Tuning a nanobody against a DUF1476 protein

The target is a DUF1476 domain-containing protein from Caulobacteraceae: MSTFDDRERGFERKFALDQEQEFTASVRRNRALGQWAAGLMGLQGGHVDEYAQAVVKSDFELPGDEDVLRKVFEDLKGSGVTITEGEVRMKMAELLAQAREGVRKGD

The starting binder is a nanobody of 117 residues: EVQLVESGGGLVQPGRSLTLSCAASGFPFDNYIMGWYRQAPGKQRELVAAILVKKAFYADSVKGRFTISRDNAKNSIYLQMNSLRPEDTALYYCAAMDILTLRYDYWGQGTQVTVSS

Co-folded model of the target and the binder:
Amino acid sequence: MSTFDDRERGFERKFALDQEQEFTASVRRNRALGQWAAGLMGLQGGHVDEYAQAVVKSDFELPGDEDVLRKVFEDLKGSGVTITEGEVRMKMAELLAQAREGVRKGD
Amino acid sequence: EVQLVESGGGLVQPGRSLTLSCAASGFPFDNYIMGWYRQAPGKQRELVAAILVKKAFYADSVKGRFTISRDNAKNSIYLQMNSLRPEDTALYYCAAMDILTLRYDYWGQGTQVTVSS
């Protein structure tokens, strides 16, 4: 077996998560997204925690993660934060990648 | 005192159904992700289904056959298990994850499900 074959298989295994890990990563991503958005809205103390909880809870109401995007984007707009839906979607992807990596490492 | 108490397990034939219940007390139930885990002898514990509000997550091995539900008024979750297979034989645990810390703070003692001819 060549070094290339081993490297490719190892790469695929490094990015593969089981279903529990994907679930955990999704929850971590949503909490981090809520904390990030709370910061942009100027929330402090327990209000950050309350908002992060609300963001995590929104992902469990509708299929996929569109309900999370809609909630966070609408809340940011309503608070006067200048941001696009595309920018929020990009942040969600960044935070999911970070959450997946943390779950893979056992954090 | 926190308690998670599972019930509804038993011995059933393949293809039959069971409903598991988990009654919770002693913590702010609404702020927890509730889930069912199972562990077969000699195997690692695995997530079966999880639910927070209405949206549920299912392991691929049970998708389409199992349904998790939640009743906040009764501080309870349920697992409807249809089309049971011998591979579903396990000790089933109720578990609670705090949505802020993302830690599993509480686990039940489990209820045994045995699927056999």
């Amino acid at each position: 077996m060549s070094t290339f074959d081993d490297r490719e298989r190892g790469f695929e295994r490094k990015f593969a998560l089981d279903q529990e890990q994907e679930f955990t990563a999704s929850v971590r991503r949503n909490r981090a997204l809520g904390q990030w958005a709370a910061g942009l809205m100027g929330l402090q103390g327990g209000h950050v925690d309350e908002y992060a909880q609300a963001v995590v809870k929104s992902d469990f109401e509708l299929p996929g993660d569109e309900d999370v995007l809609r909630k966070v984007f609408e809340d940011l707009k309503g608070s006067g934060v200048t941001i696009t839906e595309g920018e929020v979607r990009m942040k969600m992807a960044e935070l999911l990648a970070q959450a997946r990596e943390g779950v893979r490492k056992g954090d | 005192e926190v308690q998670l108490v599972e019930s509804g397990g038993g011995l059933v034939q393949p293809g039959r159904s069971l409903t598991l219940s988990c009654a919770a007390s002693g913590f702010p139930f609404d702020n927890y992700i509730m889930g069912w885990y199972r562990q077969a002898p000699g195997k690692q514990r695995e997530l079966v289904a999880a639910i927070l509000v209405k949206k549920a997550f299912y392991a691929d091995s049970v998708k389409g056959r199992f349904t998790i539900s939640r009743d906040n008024a009764k501080n309870s979750i349920y697992l409807q298990m249809n089309s049971l297979r011998p591979e579903d034989t396990a000790l089933y645990y109720c578990a609670a994850m705090d949505i802020l810390t993302l830690r599993y703070d509480y686990w039940g003692q489990g209820t045994q499900v045995t699927v056999s001819s």

The site is mostly helical. The target's F23, V27, V56 and F60 offer hydrophobic surface, accompanied by acidic E20, D59 and E61, basic R28, R31 and K57, and a loop from L62 to G64. The nanobody meets it with all three CDR loops and part of its framework. Numbering runs sequentially along each chain, without an antibody scheme.

Every structure and binding outcome here is computed, not measured. Each candidate makes one edit to the parent sequence, the best design so far, and only an improvement is carried forward.

The first candidate is N to P at position 31, in CDR1, and its interface is predicted to bind about as well as before. Asparagine hydrogen bonds to the target's K57, while proline only grazes the target's Q53. That bond seems dispensable, though a new salt bridge from binder R45 to target E20 may compensate.

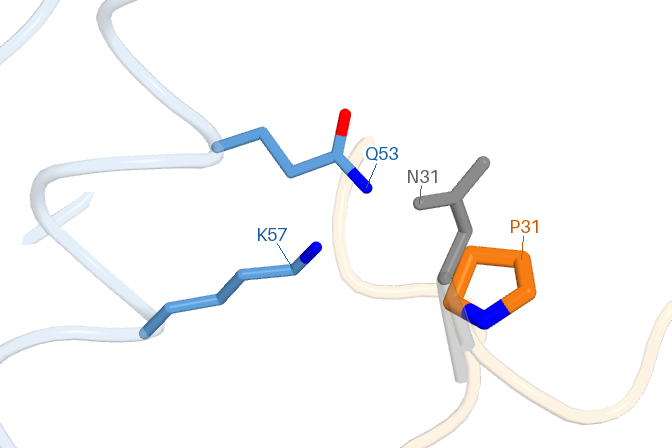
N to P at position 31, with the old side chain gray, the new one orange, and target Q53 and K57 blue. Throughout, dashed lines are the polar contacts of just the one model drawn; the discussion ignores those that don't recur across predictions.

Swapped into the parent sequence, V to L at position 53 boosts predicted binding. In CDR2, valine rests against the target's K57 and E61. The longer leucine also reaches F60, and that extra hydrophobic contact plausibly explains the gain. Elsewhere, binder R45 pairs with target E20, while binder N31 and Y37 lose hydrogen bonds. This candidate becomes the parent.

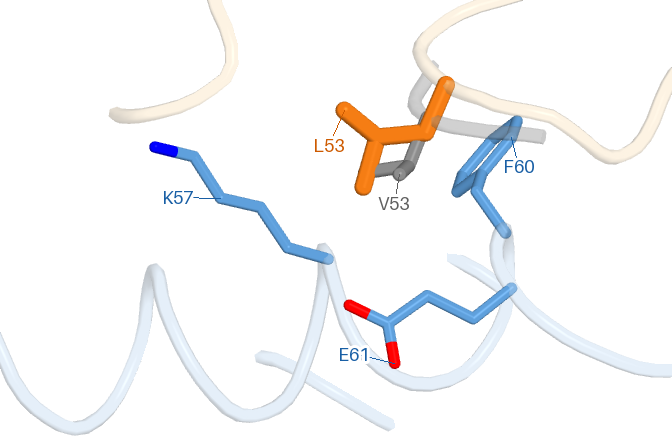
V to L at position 53, with target K57, F60 and E61.

Here's what K to S at position 55 does: it sharply lowers predicted affinity. Lysine forms a salt bridge with the target's D59, hydrogen bonds to the backbone of D59 and L62, and lies along L62 and P63. Serine holds on to target F60 alone, apparently lacking the reach and charge for the rest.

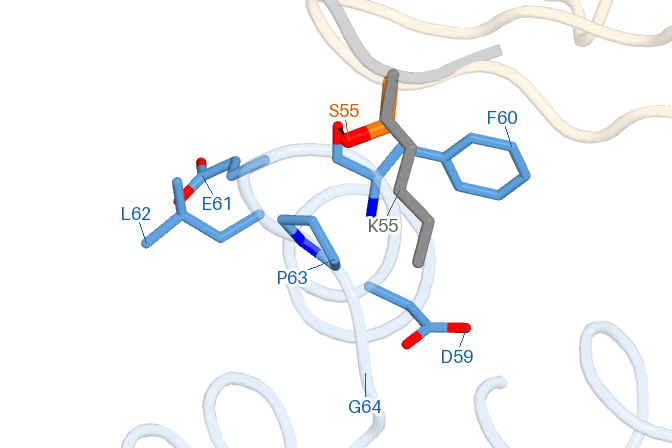
K to S at position 55, with target D59 through G64.

With L to I at position 53, the modelled interface binds much the same. Isoleucine meets the target's K57, F60 and E61 just as leucine does, so branching seems to matter little at this size.

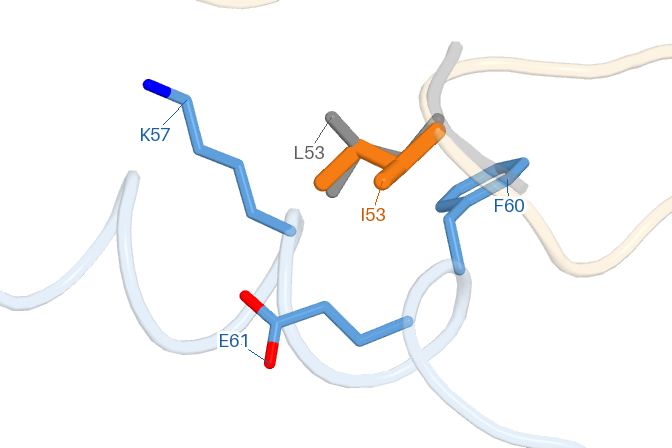
L to I at position 53, with target K57, F60 and E61.

Changing L to H at position 53 impairs predicted binding. Histidine only skims the target's K57, F60 and E61, suggesting that a flat, polar ring fits here less snugly than leucine.

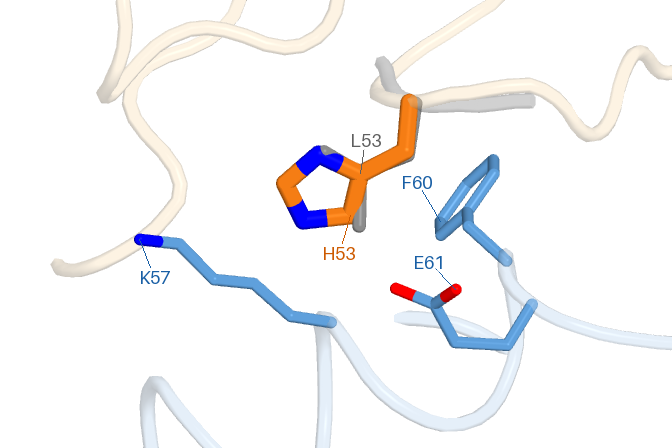
L to H at position 53, with target K57, F60 and E61.

Next door, K to M at position 54 lowers computed affinity. The backbone hydrogen bond to target F60 survives, though binder K55 slips off target L62. Methionine has similar length but no charge, so the lysine may help through longer-range attraction to the target's D59 and E61.

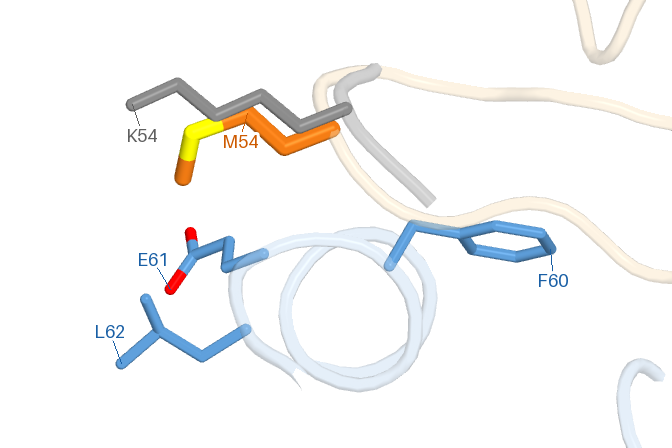
K to M at position 54, with target F60, E61 and L62.

For A to D at position 50, the interface is predicted to bind far worse. Alanine sits against the target's F23, whereas with aspartate the nanobody cannot be placed reliably at all. Burying a larger, charged group against an aromatic ring is the likely problem.

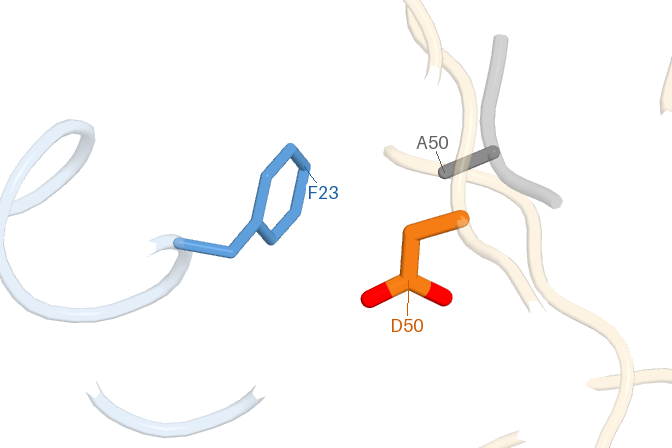
A to D at position 50, with target F23.

Introduced into the parent sequence, K to F at position 54 weakens predicted binding. Phenylalanine keeps the backbone bond to target F60 and adds contact with E61, but binder K55 loses its hydrogen bond to the target's D59 backbone and its contact with L62. Again, removing this charge coincides with a disturbed neighbor.

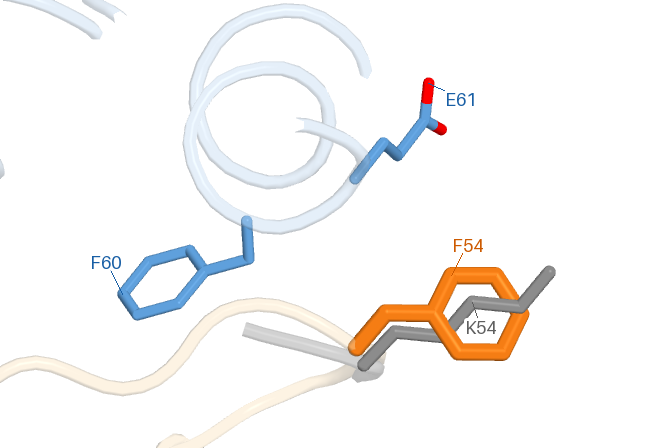
K to F at position 54, with target F60 and E61.

The edit I to L at position 51 lowers expected affinity. Isoleucine hardly reaches the target's F60, and leucine makes no lasting contact, so direct contacts explain little. The effect may be indirect: binder K55 leaves target L62 and binder R45 loses its salt bridge, although binder N31 and Y37 regain hydrogen bonds.

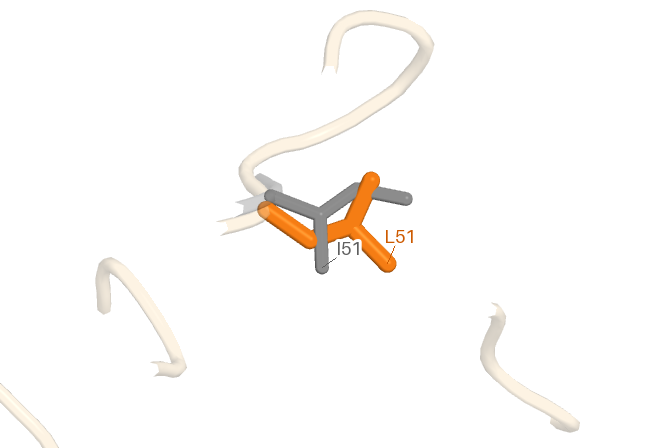
I to L at position 51, with no target residue near enough to draw.

With L to S at position 100, in CDR3, the interface is predicted to bind better. Both residues hydrogen bond through their backbone to the target's R31, and serine gives up leucine's contact with target Q53. The contacts do not explain the gain, though a small polar residue may suit these polar surroundings. S100 joins the parent sequence.

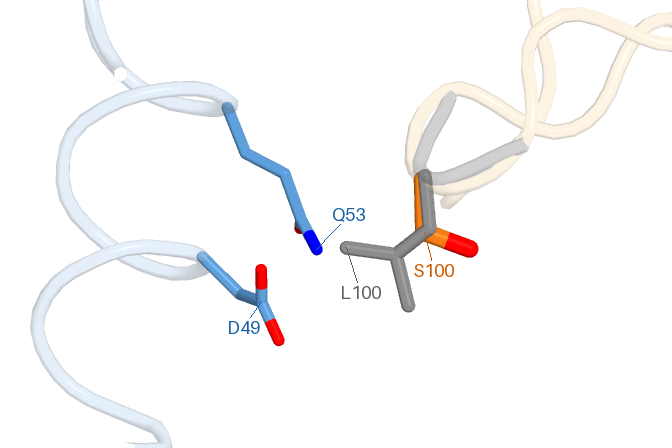
L to S at position 100, with target D49 and Q53.

Swapped into that new parent, L to I at position 102 boosts modelled binding. Isoleucine keeps the packing against the target's V27, R28 and R31 and adds a backbone hydrogen bond to R28, while binder T101 loses one to target R31. Branching closer to the backbone may settle the loop favorably. This edit is kept too.

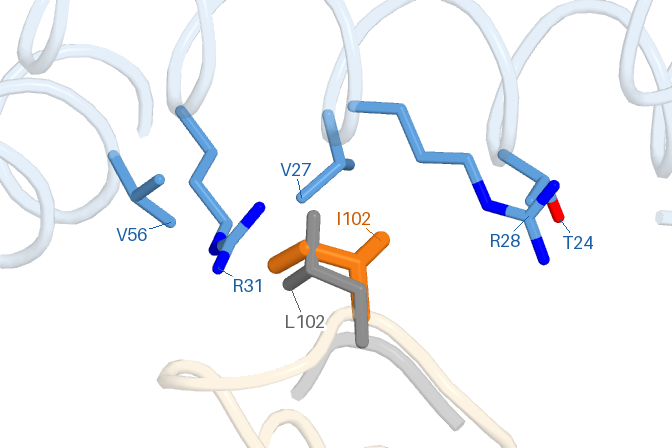
L to I at position 102, with target V27, R28 and R31.

Here's what Y to H at position 104 does: it leaves predicted affinity about unchanged. Tyrosine only brushes the target's E20, F23 and T24, and histidine brushes E20 and T24, so there is probably little to lose.

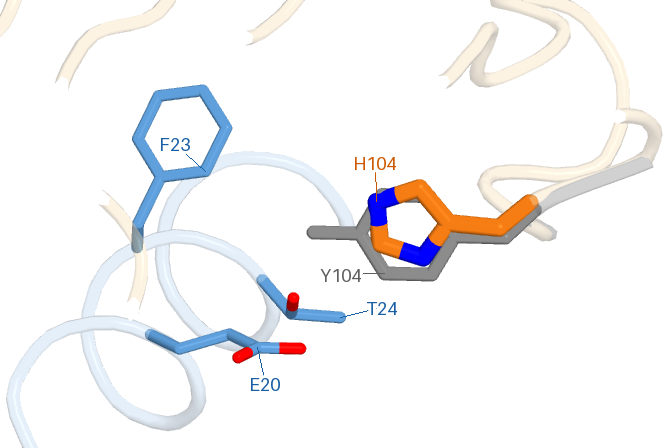
Y to H at position 104, with target E20, F23 and T24.

For F to Y at position 57, computed binding is essentially the same. The ring stays against the target's F23 but leaves F60, and binder T101 recovers its backbone bond to target R31. The added hydroxyl appears tolerated without net benefit.

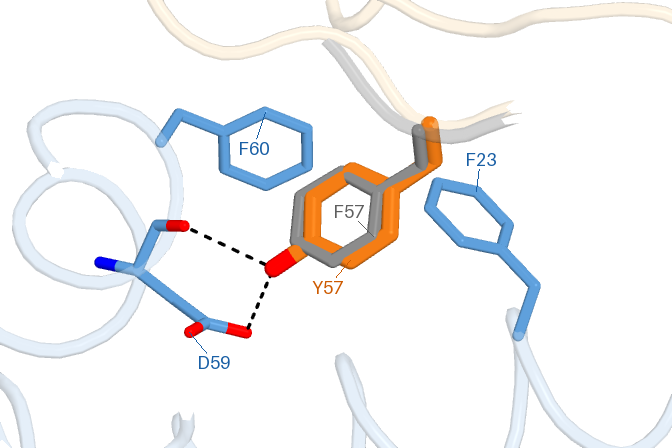
F to Y at position 57, with target F23, D59 and F60.

Putting L to V at position 53 into the current parent impairs predicted binding. Valine now contacts only the target's F60, leaving K57 and E61, and binder I102 loses its bond to target R28. As in the starting design, valine seems too short to span the whole patch.

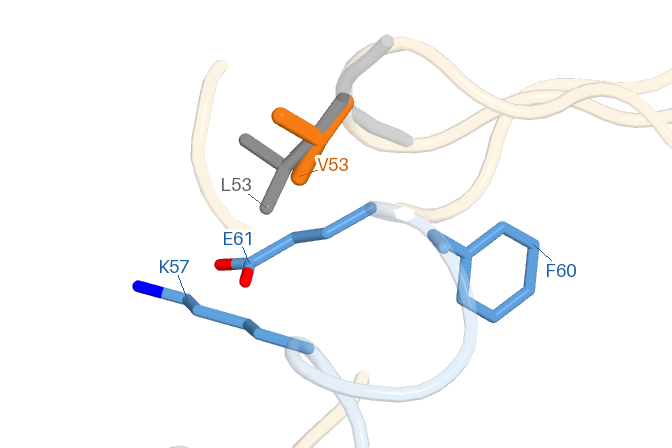
L to V at position 53, with target K57, F60 and E61.

The edit K to N at position 54 lowers modelled affinity. The backbone bond to target F60 fades to a glancing contact, binder L53 leaves target K57 and E61, and binder K55 loses its salt bridge. Lysine at 54 may therefore help position its neighbors as well as supply charge.

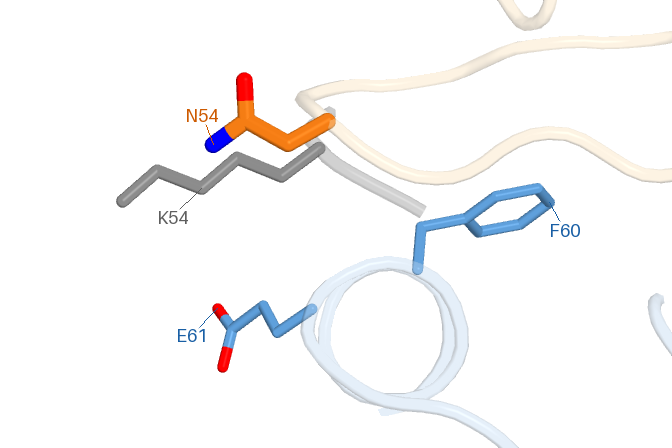
K to N at position 54, with target F60 and E61.

With L to Y at position 52, the interface is expected to bind about equally well. Both side chains lie against the target's K57 and F60, so there seems to be room for a ring. Binder I33 loses contact with target V27, and binder K55 its bond to target G64, at no evident net cost.

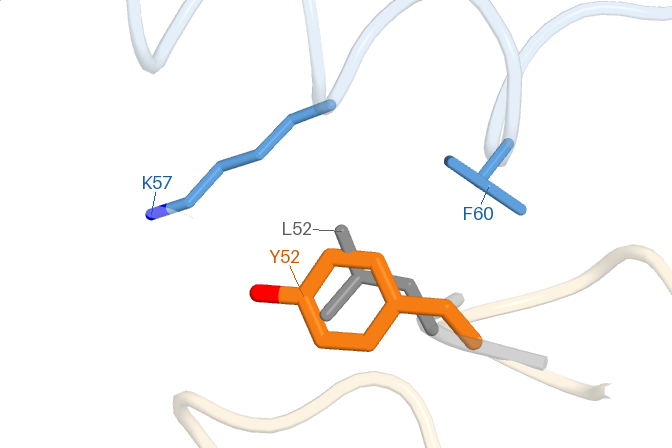
L to Y at position 52, with target K57 and F60.

In the parent sequence, L to W at position 53 severely impairs predicted binding. Tryptophan retains the target's K57 but loses F60 and E61, and the backbone bonds made by binder K54 and I102 disappear. The ring is probably too bulky, so hydrophobicity alone does not suffice.

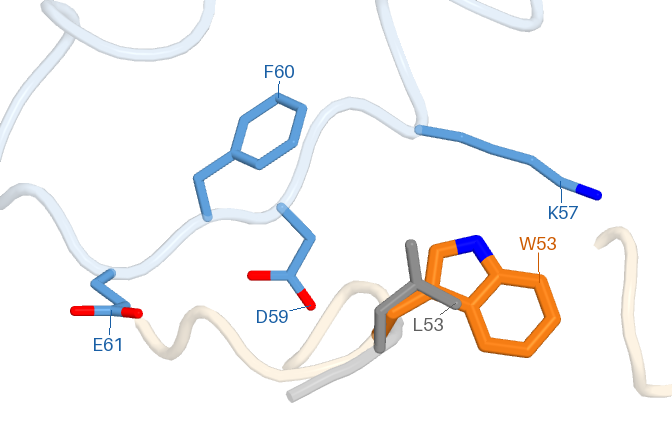
L to W at position 53, with target K57, D59, F60 and E61.

Here's what I to D at position 102 does: it greatly lowers computed affinity. Aspartate forms salt bridges with the target's R28 and R31, but gives up packing against V27 and R31 and the backbone bond to R28. Charged groups must shed water to pair up, and these pairs apparently cannot replace the nonpolar contact.

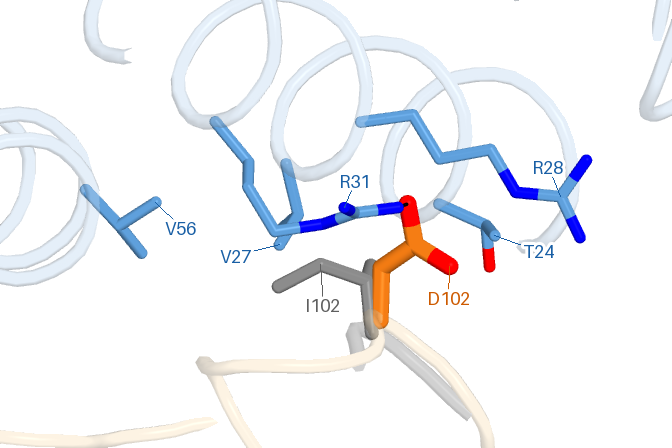
I to D at position 102, with target V27, R28 and R31.

For R in place of leucine, L to R at position 53, the interface is predicted to bind far worse. Arginine contacts only the target's K57, a like charge, and forms no salt bridge with E61. Binder K55 also loses its salt bridge, and binder I102 its backbone bond. Both length and charge may be at fault.

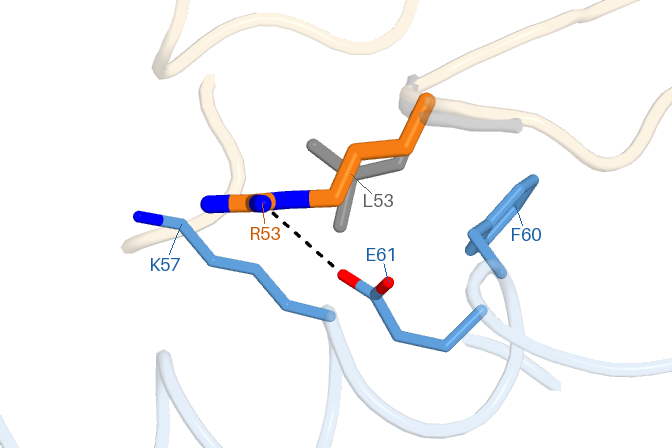
L to R at position 53, with target K57, F60 and E61.

The best design combines V to L at position 53, L to S at position 100 and L to I at position 102. It is predicted to bind far better than the start, with a confidently modelled interface.

Its sequence is: EVQLVESGGGLVQPGRSLTLSCAASGFPFDNYIMGWYRQAPGKQRELVAAILLKKAFYADSVKGRFTISRDNAKNSIYLQMNSLRPEDTALYYCAAMDISTIRYDYWGQGTQVTVSS

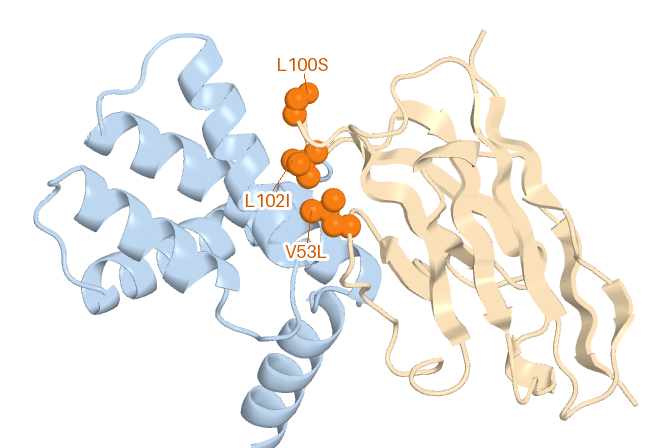
The final complex, with the target pale blue, the binder pale orange and the edited side chains as orange spheres.

The predictions favor a binder that covers the target's F23 and F60 with nonpolar side chains, here the binder's I33, L47, A50, L52, L53 and F57. Position 53 does best with a medium aliphatic residue, leucine or isoleucine, while 52 and 57 tolerate tyrosine. Lysine is favored at 54 and especially at 55, where it pairs with target D59, and isoleucine is preferred to leucine at 51.

In CDR3, the predictions favor serine over leucine at 100, and isoleucine at 102 against the target's V27, R28 and R31. The binder's Y37, R45, D60 and I99 also contact the target, but no candidate tests them. The things to avoid are aspartate at 50 or 102, even where it gains salt bridges, the loss of either lysine at 54 or 55, and a shorter, aromatic or positively charged side chain at 53.